# A nanobody against an Actinomadura anti-anti-sigma factor

The target was an anti-anti-sigma regulatory factor from Actinomadura, possibly a single domain of it.

Target sequence: MRTPFTTPSGISVKFSPRQTVLRLPAVFGLANYDDLRDCSRRLLDDGTPAMVLDLTGCEYCDPSTMEAILRLHIHVSEVDTPLSLRLPASGTVPRVCATTGVSRVVPVEETGADGPPTHLHGRFRR

The binder was a 124-residue nanobody, numbered here sequentially rather than by an antibody scheme.

Starting sequence: QVQLVESGGGLVQTGDSLRLSCAASGRTDSINLMGWFRQAPGKERELVAAILKVFSFTYYADFAKGRFTISRDNAKNMLYLRMSSLKPEDTAVYYCAAKENVMGAGVFKNIDYWGQGTQVTVSS

Modelled complex:
């Protein structure tokens, strides 16, 4: 089990047997982009069964945030690692994800995060 | 059913530029990703560049960054790849690709539609 850490730009990384969670700081923008990219690539190289990008603490985002999410999604998909978004219940972040269409590309965790994933493996489910 | 037809390939010299075109027809309203792949002799087909419908997001393979530009004209149902500073290692058959479902893992896997390909040959 790896020790949790925080990147220089404030991204909090926590490990569990099932997933690695990257929590974005309250303000995420262009200055944090390279840090997220580099950190996530390193984590994927080390191996993780799944990745969660946690935006529940994010108060402000800009178009660069949406680009960073899409780029991360592409990178994790190329190594067959599932990625999901954890969004705040309300506010600008979930609205921008919906209006830009990002939430139609990157799976979003169900509210509460205590239920089964919406995208279960196994083709027989509805 | 979507049909893809590439054009614009040919023989060029190192350092030249070339623009590939892909005409899409049929039921294109369901396409969420279009892109260019290439296959050199003896190698596997590889991604060159892609554009997603969402946010008009563009993605480039590392070898293409700074030299290639993908773009789309939605009114004409055309996809373009402008290639500059061409090198002999860019010699390949270039394929237009389209995909309907981009949700979840495998964004560039399980492509739904392929063109016939257009040959690009770069001589020294």
């Amino acid at each position: 089990m790896r020790t949790p850490f925080t990147t220089p730009s404030g991204i909090s990384v926590k490990f569990s047997p099932r997933q690695t969670v990257l929590r974005l700081p309250a303000v995420f923008g262009l200055a944090n982009y390279d840090d997220l990219r580099d950190c996530s690539r390193r984590l994927l190289d080390d191996g993780t069964p799944a990745m969660v990008l946690d935006l529940t603490g994010c108060e402000y985002c800009d178009p660069s945030t949406m680009e960073a999410i899409l780029r991360l999604h592409i990178h994790v998909s190329e190594v067959d690692t599932p990625l999901s978004l954890r969004l705040p219940a309300s506010g600008t972040v979930p609205r921008v994800c919906a209006t830009t269409g990002v939430s139609r590309v990157v799976p979003v965790e169900e509210t509460g995060a205590d239920g089964p994933p919406t995208h279960l493996h196994g083709r027989f489910r509805r | 059913q979507v049909q893809l037809v590439e054009s614009g390939g040919g023989l060029v010299q190192t350092g030249d530029s070339l623009r590939l075109s892909c005409a899409a027809s049929g039921r294109t309203d369901s396409i969420n990703l279009m892109g260019w792949f290439r296959q050199a002799p003896g190698k596997e087909r590889e991604l060159v560049a892609a554009i997603l419908k969402v946010f008009s997001f563009t993605y480039y393979a590392d070898f293409a960054k700074g030299r290639f530009t993908i773009s789309r004209d939605n009114a004409k149902n055309m996809l373009y790849l402008r290639m500059s500073s061409l090198k002999p290692e860019d010699t390949a058959v270039y394929y237009c690709a389209a995909k309907e479902n981009v949700m979840g893992a495998g964004v560039f896997k399980n492509i739904d539609y392929w063109g016939q390909g257009t040959q690009v040959t770069v001589s020294s």

The site comprised a helical stretch around target L70, H73 and I74, the loop residue D80 beyond it, and a neighbouring patch from T100 to P107. The nanobody reached it with its CDR2 and CDR3 loops. All structures and binding changes below were computed, not measured.

## CDR2 position 52 and CDR3 position 106

L52N replaced a binder leucine that only grazed target V105. Incorporating it was predicted to reduce affinity sharply, and the candidate could not be placed reliably on the target. So faint a contact hardly explained the loss; the leucine may have supported the binding loops.

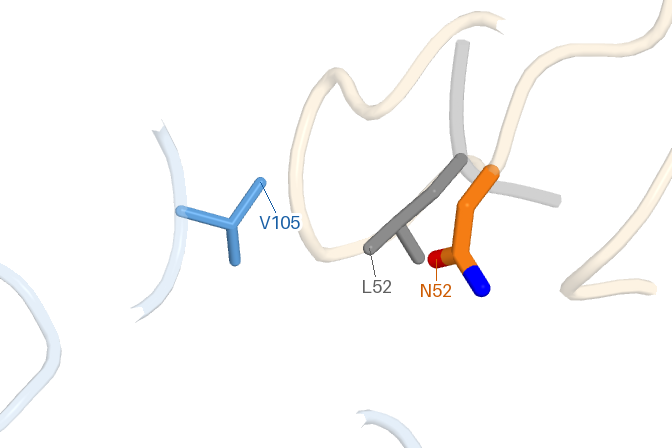
L52N beside target V105, with the old side chain gray, the new one orange and target residues blue. Dashes in these pictures mark polar contacts in a single prediction; the discussion ignores those that don't recur across predictions.

G106D added an acid where the binder's glycine brushed target S77. It came out level with the current lead, still the starting design, in predicted binding. The aspartate found no lasting partner and probably faced solvent.

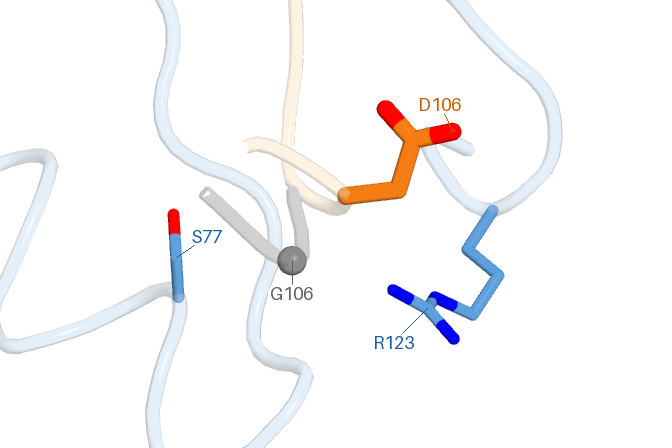
G106D with target S77 and R123.

G106R put the opposite charge at the same spot near target S77. This left modelled binding as it was. The arginine made a backbone hydrogen bond to S77, but binder K109 lost its salt bridge to target D80, perhaps cancelling any benefit.

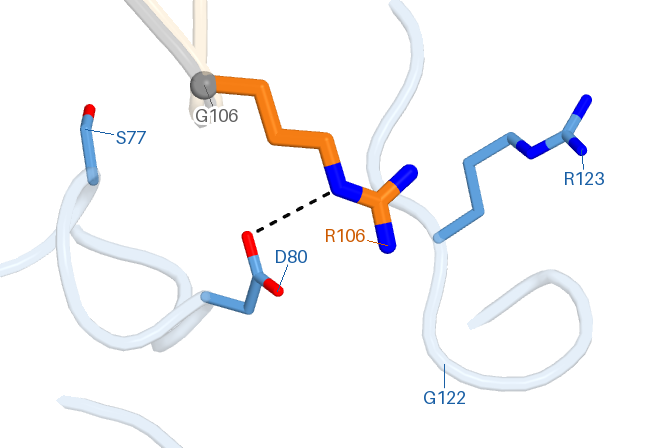
G106R with target S77, D80, G122 and R123.

G106L gave that glycine position a hydrophobic side chain. The candidate was expected to bind far worse, and no convincing complex emerged. Since arginine had fitted, size alone was an unlikely cause; a greasy group may have suited this polar edge poorly.

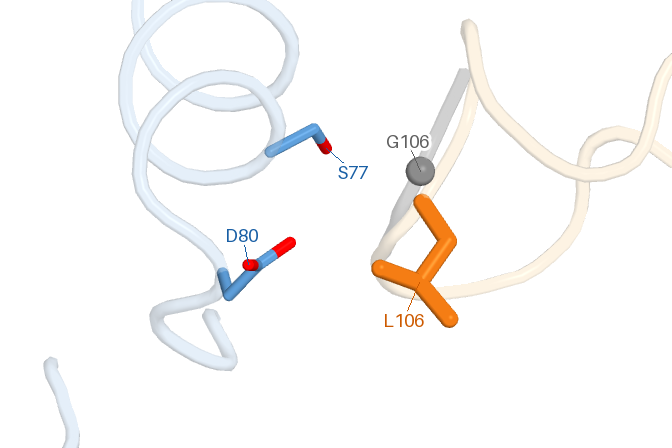
G106L with target S77 and D80.

## CDR3 and its neighbours

M103R changed a binder methionine lying against target R104, V105, V106 and P107. Incorporating it was predicted to boost affinity, and it became the current lead. The arginine still lay against V105 and P107 and hydrogen-bonded to the backbone of target R104. Binder V102 gained a backbone bond to target H73, while binder G104 lost its bonds. Arginine probably suited the spot by combining a nonpolar stem with a hydrogen-bonding tip.

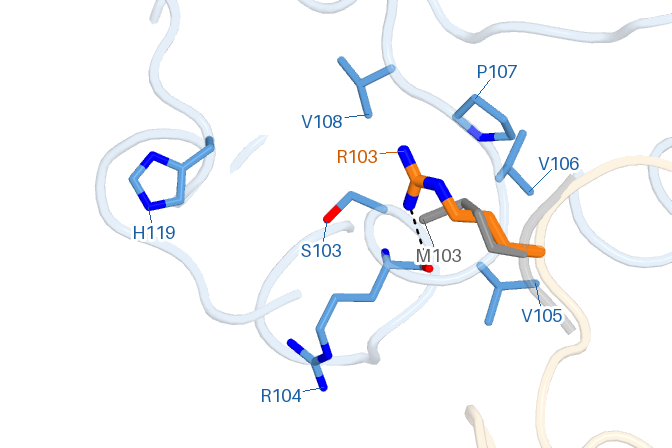
M103R with target residues S103 to V108 and H119.

T58S+Y59R+R103K+G106D altered both loops. Binder T58 had skimmed target R71, Y59 had rested on I74, R103 had held the R104 backbone, and G106 had bonded to the S77 backbone. The candidate fell far behind the current lead in predicted binding, with no dependable placement. G106D had been harmless on the starting design, but the blame could not be assigned.

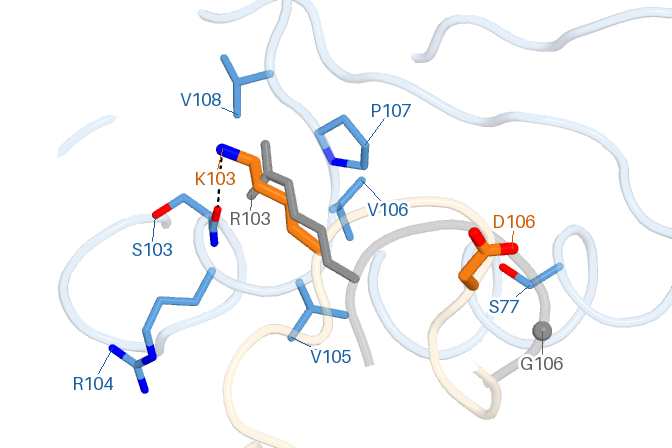
R103K+G106D with target S77 and S103 to V108.

V102I enlarged a binder valine that touched target V105 and bonded through its backbone to H73. Modelled binding stayed as it was. Isoleucine kept both interactions, suggesting that the extra carbon fitted but added little.

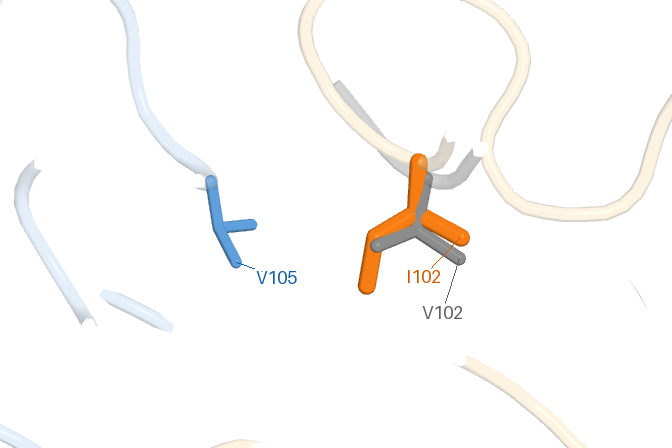
V102I with target V105.

F108Y added a hydroxyl to the binder ring resting on target I74. This candidate was expected to bind worse. The tyrosine still touched I74, so the contacts did not explain the drop; partly burying an unpaired hydroxyl was one possible cost.

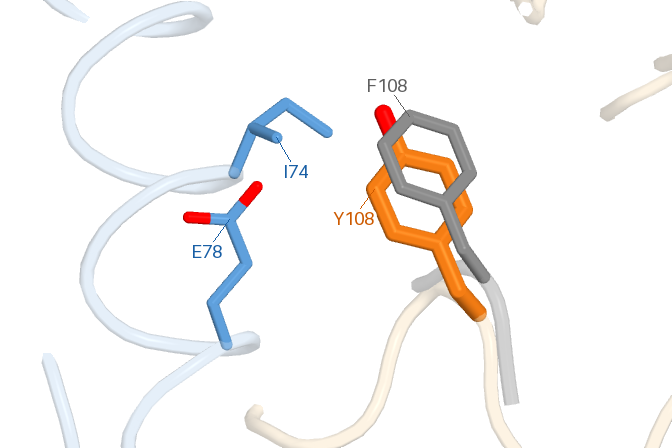
F108Y with target I74 and E78.

V54I+V102L+A105P+V107I reshaped several nonpolar residues. Binder V54 had sat among target L70, G101, V102 and V105, and binder V102 against V105. Binder A105 had grazed S77 and D80, while V107 had touched H73 and S77. Incorporating the set was predicted to reduce affinity. I54 traded target L70 for T100, and backbone hydrogen bonds to H73 and S77 disappeared. The added bulk or the proline may have displaced CDR3, though no mutation was isolated.

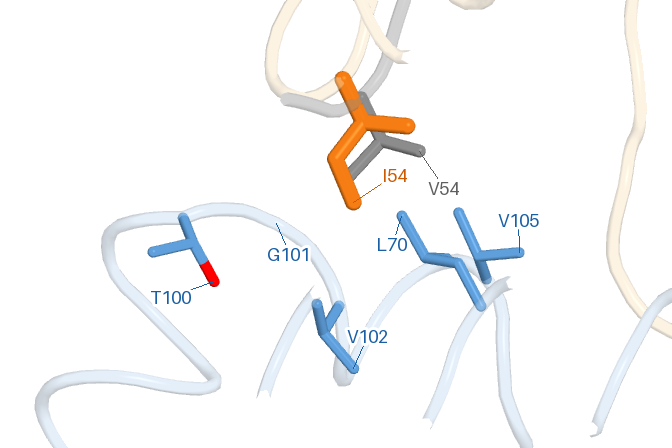
V54I with target L70, T100, G101, V102 and V105.

G104D replaced a binder glycine loosely adjoining target H73, S77, V105 and P107. It came out level with the current lead in predicted binding. The aspartate held no consistent contact, so it probably pointed away.

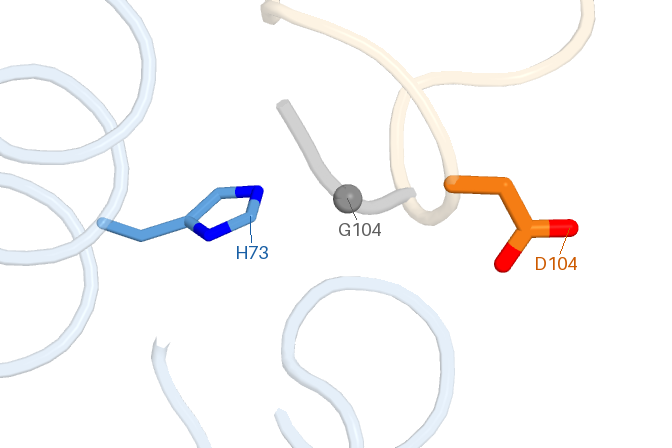
G104D with target H73.

## The helix face and the adjoining patch

F57Y added a hydroxyl to a binder ring spanning target E67, L70, R71 and I74. It strengthened modelled binding and joined M103R in the current lead. The tyrosine kept L70 and R71, while binder L52, F55 and Y59 gained contact with target V105, V102 and E78, respectively. Several CDR3 hydrogen bonds were lost and the hydroxyl had no evident partner, so the gain may have come from CDR2 settling differently.

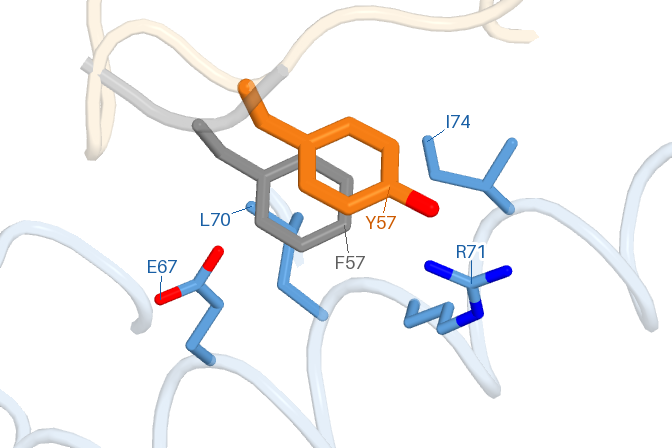
F57Y with target E67, L70, R71 and I74.

V54G+F55T+Y59N+F108H made hydrophobic side chains smaller or more polar. Binder V54 had nestled by target L70 and V105, F55 had covered M66, E67, T100 and V102, and Y59 and F108 had shared I74, with Y59 also bonding to E78. The candidate was expected to bind far worse and had no credible docked position. Stripping so much nonpolar contact at once was the likely cause.

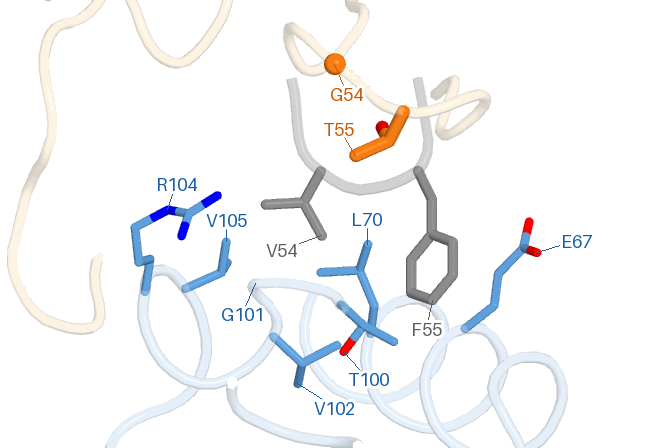
F55T+V54G laid onto the earlier design's pose, with target E67, L70, T100 to V102, R104 and V105.

## The polar edge near target D80

G106I placed a branched side chain where the binder's glycine skimmed target S77. Incorporating it was predicted to cut affinity steeply, and the complex became uncertain. With leucine also failing and both charged residues tolerated singly, this position appeared to disfavor bulky hydrophobic groups.

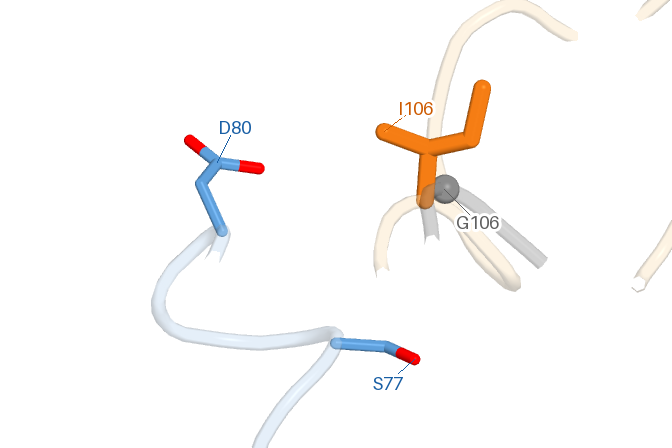
G106I with target S77 and D80.

K109R exchanged the binder lysine that formed a salt bridge with target D80. It came out even with the current lead in predicted binding. Arginine kept the bridge, suggesting that either positive group could serve.

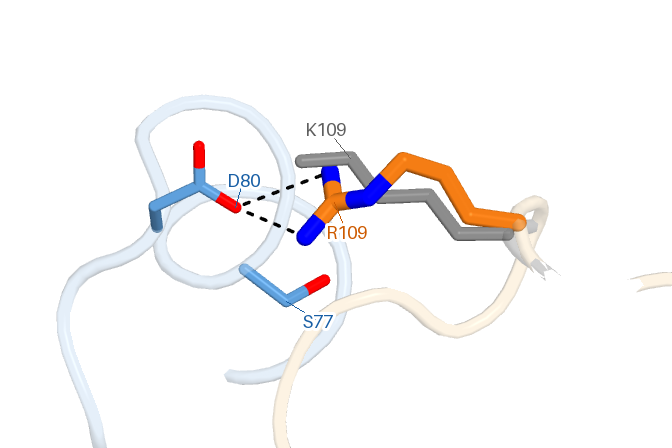
K109R with target S77 and D80.

## CDR2 packing and the flanks of the site

L52Y put a large ring in place of the binder leucine, which now lay against target V105. It greatly weakened modelled binding, leaving no trustworthy arrangement. The ring may have crowded a space that fitted leucine closely.

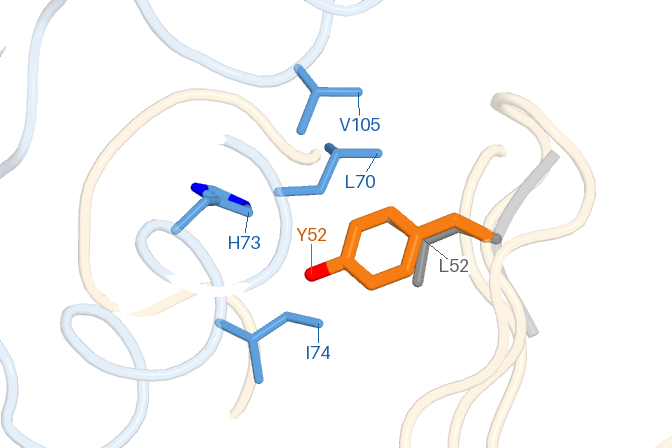
L52Y with target L70, H73, I74 and V105.

F55L removed the binder ring covering target M66, E67, T100 and V102. The candidate was expected to bind about the same. Leucine touched M66, L70 and T100, and CDR3 regained hydrogen bonds to H73 and R104, though other contacts slipped. An aromatic ring seemed unnecessary here.

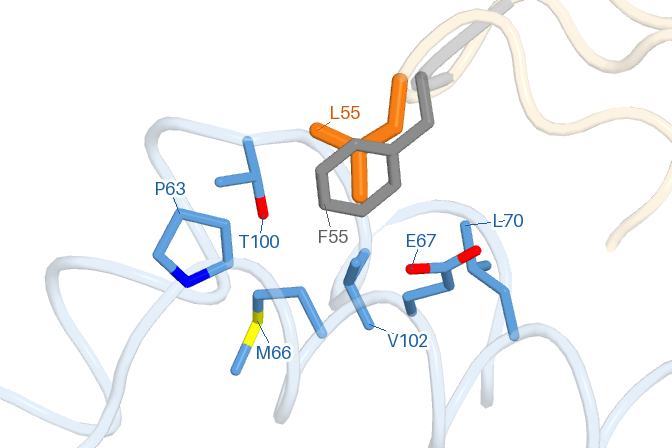
F55L with target P63, M66, E67, L70, T100 and V102.

L52A shortened the binder leucine next to target V105. Incorporating it was predicted to reduce affinity drastically, with no reliable binding geometry. Polar, larger and smaller replacements had all failed, implying that leucine's shape and hydrophobicity both mattered, perhaps for organizing the loops.

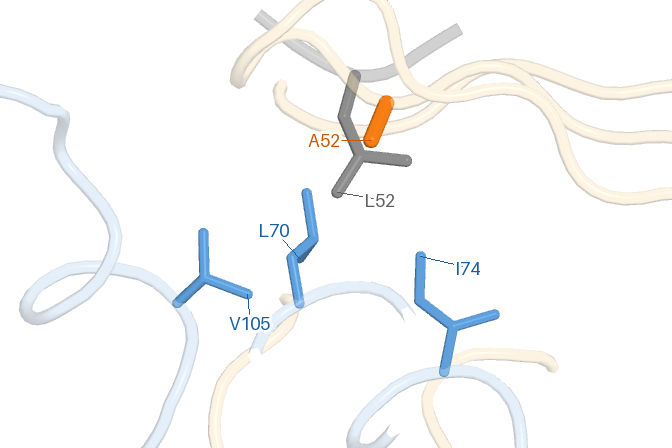
L52A with target L70, I74 and V105.

F55L+V102I+A105S+K109R spanned the site. Binder F55 had covered the patch by target M66 and T100, binder V102 had touched V105, A105 had brushed H73 and S77, and K109 had paired with D80. The candidate came out ahead in predicted binding and became the current lead.

L55 lay against target M66, L70 and T100, and I102 made the backbone bond to H73. S105 hydrogen-bonded to target D80, while R109 formed salt bridges with E78 and D80 and bonded to the E78 backbone. This richer polar network plausibly drove the gain. The other mutations had each been neutral alone, but A105S was never tried separately, so it could not take the credit.

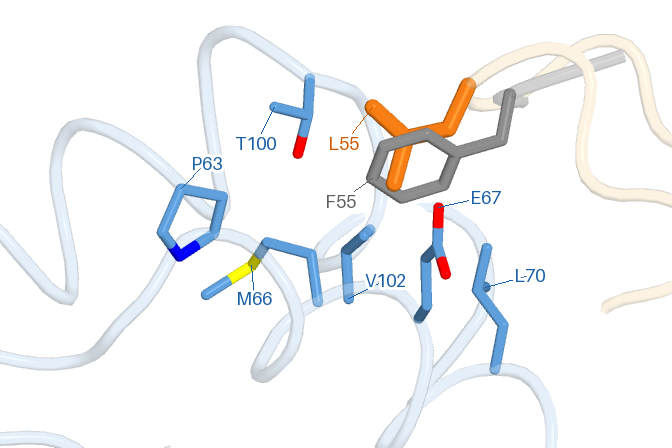
F55L with target P63, M66, E67, L70, T100 and V102.

## What the target favored

The best design carried F55L+F57Y+V102I+M103R+A105S+K109R. Its interface was modelled confidently, and its predicted binding was far better than that of the starting design.

Final sequence: QVQLVESGGGLVQTGDSLRLSCAASGRTDSINLMGWFRQAPGKERELVAAILKVLSYTYYADFAKGRFTISRDNAKNMLYLRMSSLKPEDTAVYYCAAKENIRGSGVFRNIDYWGQGTQVTVSS

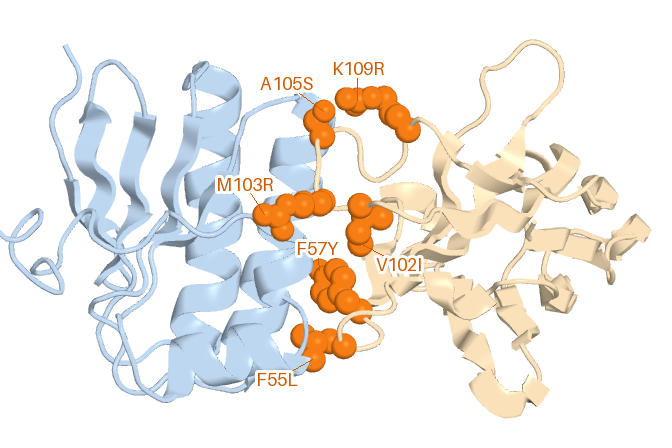
The whole final complex, with the target pale blue, the binder pale orange and the side chains that differ from the start as orange spheres.

The predictions favored a hydrophobic centre. Binder V54 and a leucine or phenylalanine at 55 covered the surface around target L70. Tyrosine was preferred at 57, and Y59, V107 and F108 gathered around target I74. Valine or isoleucine at binder 102 met target V105.

Toward the edges, they favored arginine at binder 103, reaching the target R104 backbone, and a positive residue at 109 facing target D80. In the best design, serine at 105 and arginine at 109 engaged that acidic edge together, while the CDR3 backbone bonded to target H73, S77 and E78.

The predictions argued for keeping leucine at binder 52. They argued against leucine or isoleucine at 106, tyrosine at 108, and shrinking several central hydrophobic side chains together. Charges added singly at 104 or 106 were tolerated but brought no predicted gain.